# Mutating a minibinder against the autoproteolytic subunit of DNA polymerase V

The target is the autoproteolytic subunit of bacterial translesion DNA polymerase V, or a domain of it: MARPLFRSRVPAGLPAAAEDHVDGCLDLNEHLVEHRESTYFIRVQGQSMTGAGIHDGDLLVVDRALEPCDGDIVVAMVDNELTLKRLYKRNGHVRLLPENPCYRPIEFADGQELSIWGVATSVVHRFK

The starting design is an 89-residue minibinder: SMSVEEFLELMDRIGELAREIVREYGKALSPEEVLEEIYRRLEEEGISFDPNEVTLRPVPIKNPDLLAYGLVLRNPDGSTIEIIAIIPQ

In silico complex, binder last:
């Protein structure tokens, strides 16, 4: 459904590189990847991050060279499982928070290690 | 059964091999042939894995200057982890 303010020439959410519009202005691999040798794409599984707009089946862009900061979405290894969570890192306290109220935060007990595999920088959600 | 840590280490090694192979062959190998060469070099290094637990597969990509591949770990509970890499060739 088009309103008068929308033009048919406006791309309907398609990436510019995918439409052959670009004079090199947007190559999605180059646009999404700052550090080529440390960037990976992970297929999202599960529903724990839907509040952040990250859904089951999405493709997550992860940079392993970035230093994790408070508020980052991270891929962490906890108890030999990869998990996708928001990092809470304030005042010396560290927690891994889901973005779905149906899931619980991961708290770290004394002696429990946090291993962050990488920082998620982008998500690619496909409708087809 | 491969641990997540071992899976991540395998992914790192495959990435090193993929970049070496692309450096050596350029575009002379198809994506499938690059993956076959990765398997061969892993075997030479004594690295093997159960094909029912871990799969290395090509990922279709339209740009001919890029090679894409994925490594999939299948857990006993039926869940999977898939990591995809894209490298220039």
């Amino acid at each position: 459904m088009a309103r008068p303010l929308f033009r048919s020439r406006v791309p309907a959410g398609l990436p510019a590189a995918a439409e052959d519009h670009v004079d090199g202005c947007l190559d999605l691999n180059e646009h999404l990847v700052e550090h080529r040798e440390s960037t990976y794409f992970i297929r999202v599984q599960g529903q724990s991050m839907t509040g952040a707009g990250i859904h089951d089946g999405d493709l997550l862009v992860v940079d392993r060279a970035l230093e994790p900061c408070d508020g980052d979405i991270v891929v962490a290894m906890v108890d030999n499982e990869l998990t996708l969570k928001r990092l809470y890192k304030r005042n010396g306290h560290v927690r891994l928070l889901p973005e779905n109220p149906c899931y619980r935060p991961i708290e770290f007990a004394d002696g429990q290690e946090l291993s962050i595999w990488g920082v998620a920088t982008s998500v690619v959600h496909r409708f087809k | 059964s491969m641990s997540v840590e071992e899976f991540l280490e395998l992914m790192d090694r495959i990435g090193e091999l993929a970049r070496e192979i692309v450096r050596e062959y350029g575009k002379a190998l198809s994506p499938e042939e690059v993956l076959e060469e990765i398997y061969r070099r892993l075997e030479e290094e004594g690295i093997s894995f159960d094909p029912n637990e871990v799969t290395l597969r090509p990922v279709p990509i339209k740009n001919p200057d890029l090679l894409a591949y994925g490594l999939v770990l299948r857990n006993p509970d039926g869940s999977t982890i898939e990591i995809i890499a894209i490298i220039p060739q």

The binder's third strand pairs with a target strand through backbone hydrogen bonds to target F41 and R43. Its first helix lies against target Y40, M77, L82 and W117, and charged target residues, including R36, R64 and E81, lie around the site. Everything said here about structure and binding comes from computed predictions, not measurements.

Each mutant is made from, and compared with, the best binder so far, called the working design.

## I83R

Binder I83, on the third strand, rests against target Y40, I42 and W117. What happens if it becomes arginine?

Predicted affinity falls sharply, and the mutant cannot be placed reliably on the target. This hydrophobic patch probably cannot accommodate a long, charged side chain. I83 stays.

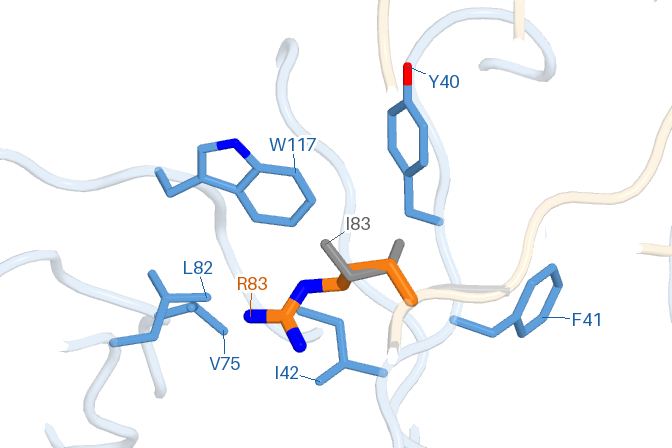
I83R laid onto the earlier pose, with the old side chain gray, the new one orange, and target residues including Y40, I42 and W117 blue. Throughout, dashed lines are the polar contacts of just the one model drawn; the text follows the consensus of the predictions, so the two can differ.

## I83S and P88W

What if serine takes that same place, while binder P88, which touches target R36, becomes tryptophan?

Computed binding goes far down, leaving no trustworthy pose, and both are dropped. Serine may leave the hydrophobic patch uncovered, though the bulky tryptophan could share the blame.

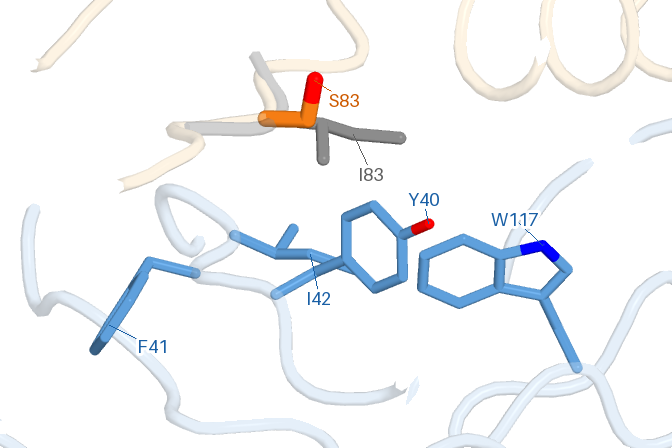
I83S laid onto the earlier pose, near target Y40, I42 and W117.

## M11L

In the first helix, binder M11 leans on target Y40. How does leucine compare?

Predicted affinity rises, and M11L joins the working design. Leucine touches both target Y40 and W117, although binder T80 loses its hydrogen bonds to target Q45. The branched, less flexible side chain seems to fit these aromatic rings better.

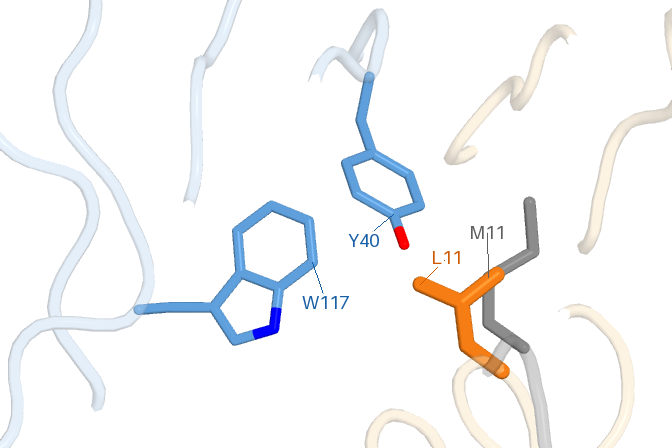
M11L beside target Y40 and W117.

## E43K

Binder E43, in the second helix, has no lasting contact with the target. Does reversing its charge matter?

Computed binding hardly moves, and E43 stays. Lysine finds no partner either, presumably because it is too far away.

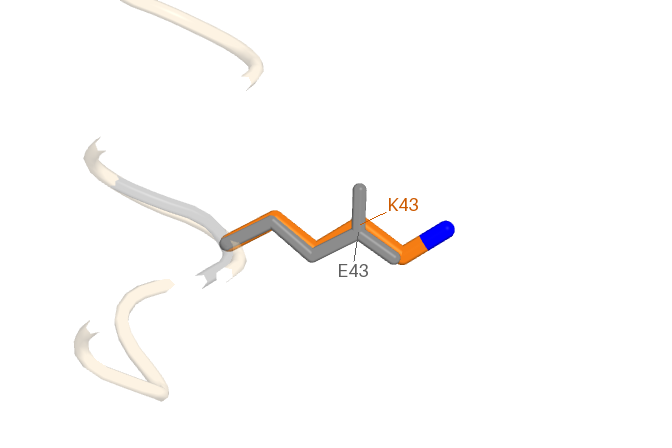
E43K, with the old binder laid onto the new pose and no target residue near enough to draw.

## E5R

Early in the first helix, binder E5 lies against target M77. What does arginine do here?

Predicted affinity is about the same, so E5 remains. Arginine keeps that contact, which may depend little on charge. The binder shifts, its R19 hydrogen-bonding to the backbone of target E37 and its I61 meeting target L26, without evident benefit.

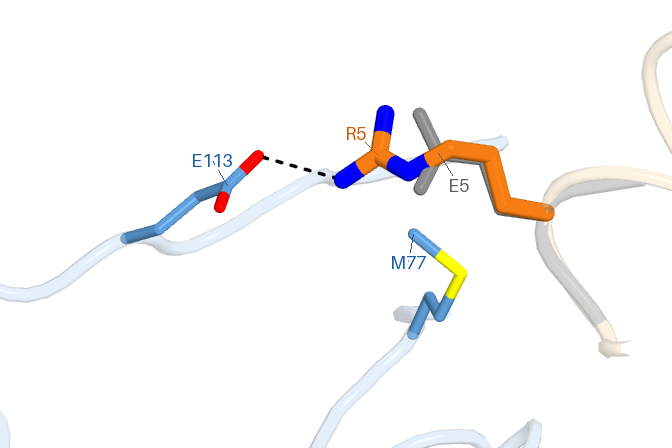
E5R near target M77 and E113, with the old binder laid onto the new pose.

## D12I

Binder D12, on the same helix, forms a salt bridge with target R64. What comes of a hydrophobic isoleucine instead?

The mutation is expected neither to help nor to hurt, and is set aside. Isoleucine lies against target R64 in a shifted pose, where binder T80 regains its bonds to target Q45 and binder I83 loses target W117. These changes may cancel.

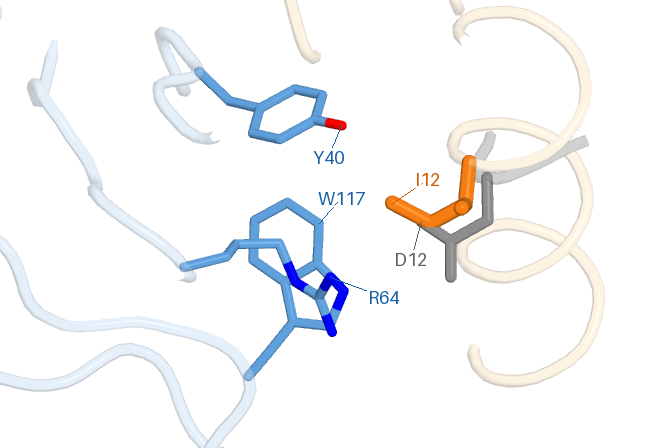
D12I with target Y40, R64 and W117.

## G15V and N75K

Neither binder G15, in the first helix, nor N75, in the second strand, touches the target consistently. What if they become valine and lysine?

This mutant is expected to be a stronger binder and becomes the working design. Valine grazes target Y40, and lysine forms a salt bridge with target E81. As the pose shifts, binder E5, R19 and T80 gain hydrogen bonds to target N80, E37 and Q45, respectively. The charge pair may help, as may replacing a flexible glycine in a helix, but neither mutation is tested alone.

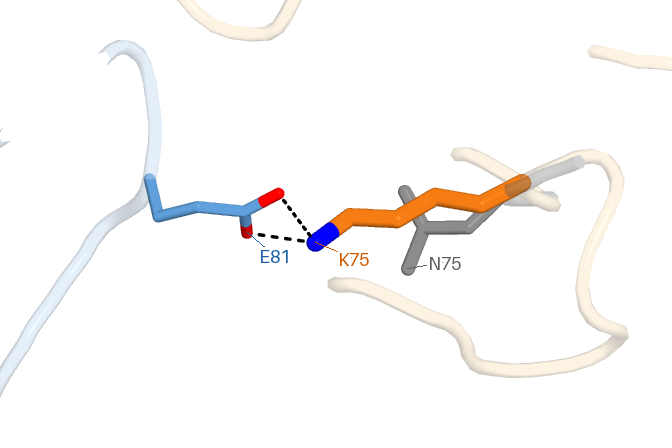
N75K and target E81, with the old binder laid onto the new pose.

## E5R and Y39F

Binder E5 now has a backbone hydrogen bond with target N80, while binder Y39, in the second helix, has no steady partner. How do arginine and phenylalanine fare?

Computed binding stays level, and neither is kept. Arginine preserves the bond and phenylalanine stays off the target, while binder V4 loses its bond to target N80 as the pose moves. A backbone bond plausibly tolerates either side chain at position 5.

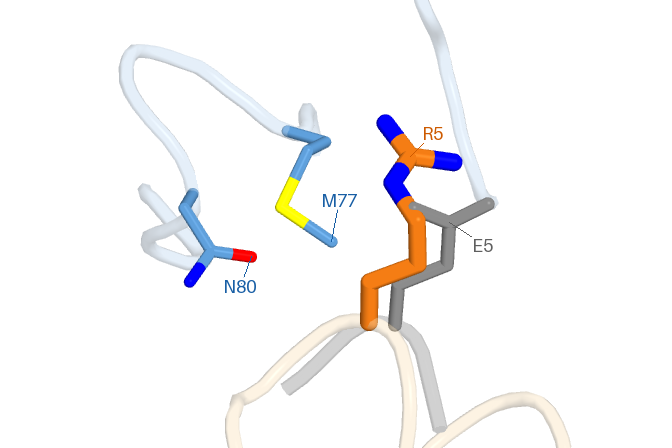
E5R beside target M77 and N80.

## T80I

On the third strand, binder T80 hydrogen-bonds to target Q45 through both backbone and side chain. What follows when isoleucine removes its hydroxyl?

Little changes in predicted affinity, and T80 stays. The backbone bond survives a shift in pose, suggesting that the hydroxyl adds little.

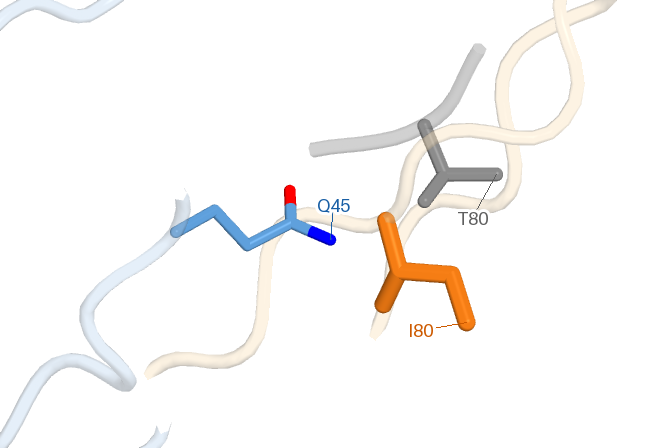
T80I next to target Q45.

## R19N and K75R

Binder R19, in the first helix, bonds to the backbone of target E37, and binder K75 pairs with target E81. What if they become asparagine and arginine?

The mutant is expected to bind about equally well and is not carried forward. In the adjusted pose, asparagine loses the contact while arginine keeps the salt bridge. Either positive residue apparently serves at 75, and the bond from 19 may be dispensable.

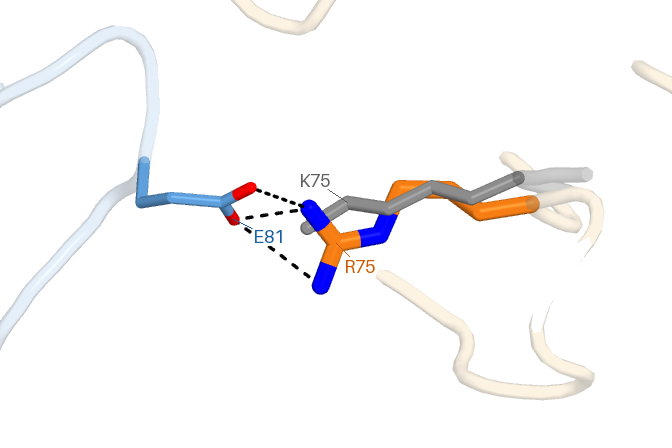
K75R with target E81.

## I84V

Binder I84 pairs its backbone with target F41 and also lies against that residue. Does the smaller valine make a difference?

Computed binding is essentially unchanged, so I84 remains. Valine keeps both interactions despite a shift, probably because it is similarly branched and well suited to a strand.

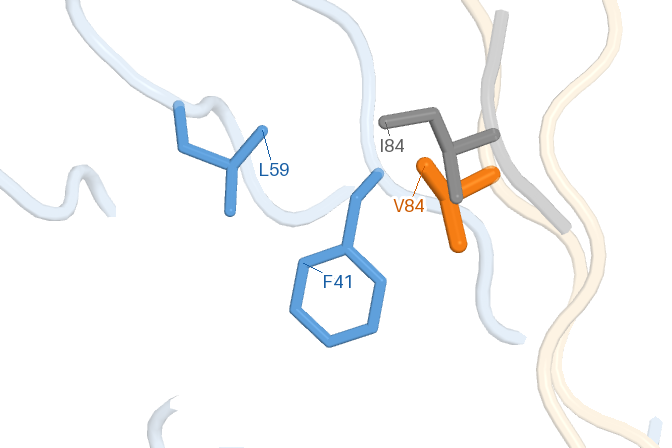
I84V near target F41 and L59.

## D65E

From a loop, binder D65 only brushes target R36. What does the longer glutamate bring?

Predicted affinity holds steady, and D65 is retained. The pose moves but the contact remains marginal, so the extra reach seems to go unused.

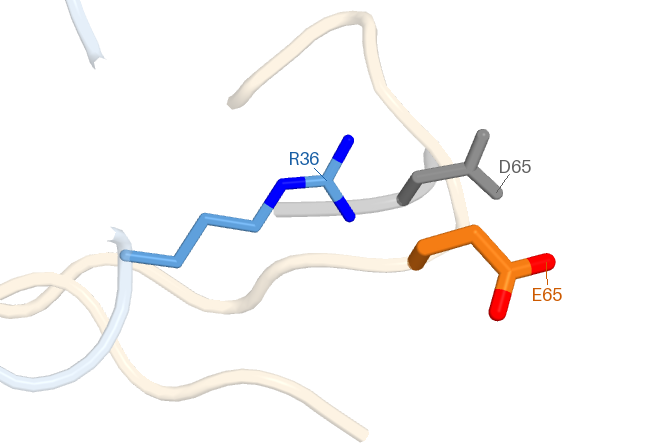
D65E near target R36.

## L66D

Binder L66, on the second strand, rests against target R36. How does aspartate do beside this positive charge?

There is no appreciable change in computed binding, and L66 stays. Aspartate forms a salt bridge with target R36 in a shifted pose, perhaps just repaying the lost packing.

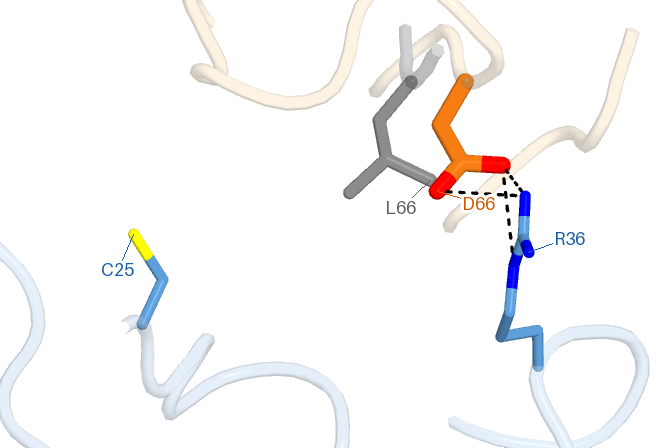
L66D with target C25 and R36.

## I84Q

What if binder I84, the strand partner of target F41, becomes polar glutamine?

Predicted affinity again stays put, and the mutation is left out. The binder shifts, but glutamine maintains both backbone pairing and packing. Together with valine, this suggests that the backbone matters more here than the exact side chain.

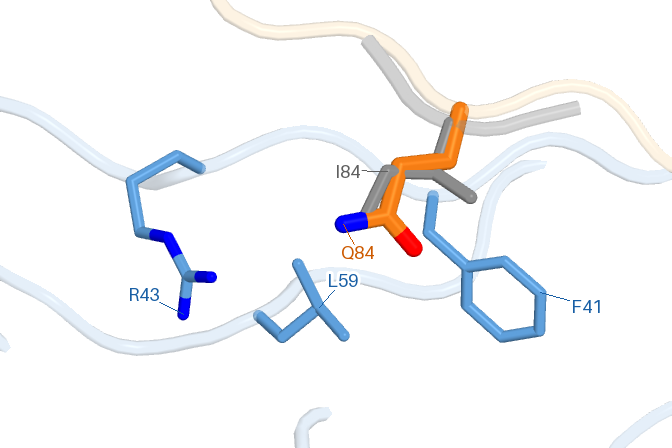
I84Q among target F41, R43 and L59.

## D12Y

What happens when tyrosine replaces binder D12, the salt-bridge partner of target R64?

The mutant is expected to be neither stronger nor weaker, and D12 remains. Tyrosine lies against target R64 and hydrogen-bonds to it and to target W117. With the accompanying shift, binder V4 loses its bond to target N80 and binder L11 loses target W117, possibly offsetting the gains.

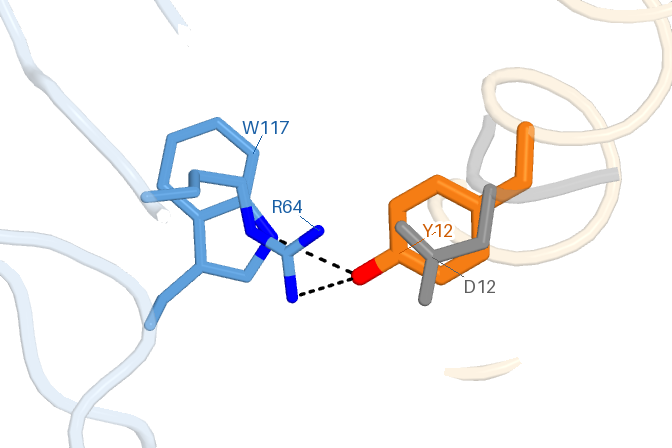
D12Y beside target R64 and W117.

## K75H and I83Y

Binder K75 pairs with target E81, and binder I83 sits against target Y40, I42 and W117. What do histidine and tyrosine do in their places?

Computed binding goes down steeply, no dependable pose emerges, and both are rejected. Tyrosine may be too large for the patch, and mostly neutral histidine would probably weaken the salt bridge. Their effects cannot be separated.

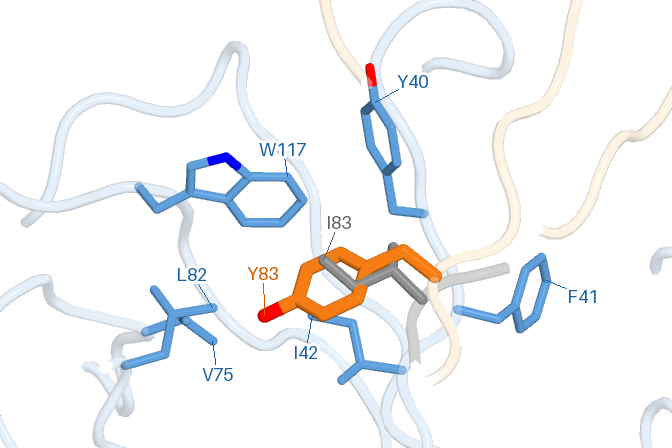
I83Y with target residues including Y40, I42 and W117.

## R19K

Binder R19 donates a hydrogen bond to the backbone of target E37. How does lysine compare?

Predicted affinity is much the same, and R19 stays. Lysine makes the same bond in a shifted pose, likely because it too is a long hydrogen-bond donor.

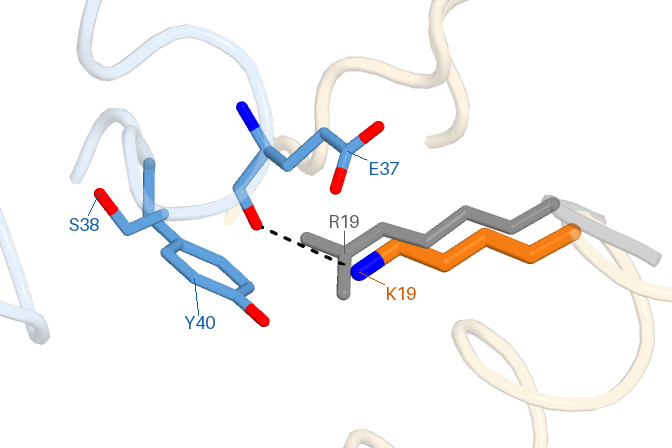
R19K near target E37, S38 and Y40.

## What the target wants from a binder

The best design carries M11L, G15V and N75K, and is expected to be a much stronger binder than the start: SMSVEEFLELLDRIVELAREIVREYGKALSPEEVLEEIYRRLEEEGISFDPNEVTLRPVPIKNPDLLAYGLVLRKPDGSTIEIIAIIPQ

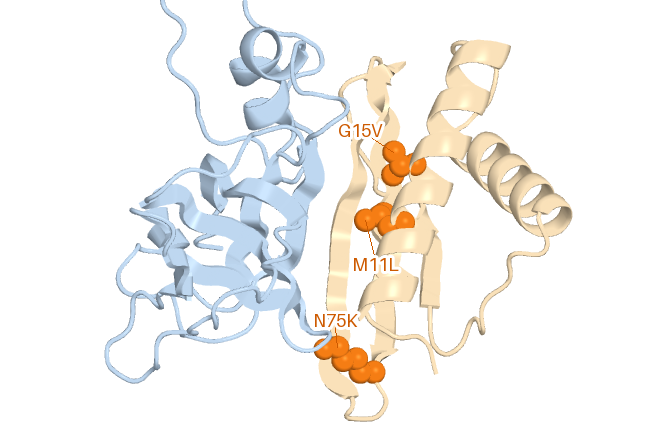
The final complex, with the target pale blue, the binder pale orange, and side chains that differ from the start as orange spheres.

The predictions favor a binder strand whose positions 82 and 84 pair with the backbone of target R43 and F41. Between them, they favor isoleucine at 83 against target Y40, I42 and W117. Charged, small polar or bulky aromatic replacements there look best avoided, although only arginine is tested alone.

In the first helix, the favored design puts hydrophobic V4 against target M77, and L8 against target L82 and W117. Leucine is preferred to methionine at 11, where it reaches both target Y40 and W117. Valine at 15 and lysine at 75, opposite target E81, are favored as a pair.

Binder positions 5, 12, 19, 65, 66, 80 and 84 tolerate the replacements tried, and new salt bridges or hydrogen bonds there do not raise predicted affinity. Above all, the predictions favor keeping the strand pairing and fitting medium-sized hydrophobic side chains to the target's aromatic patch.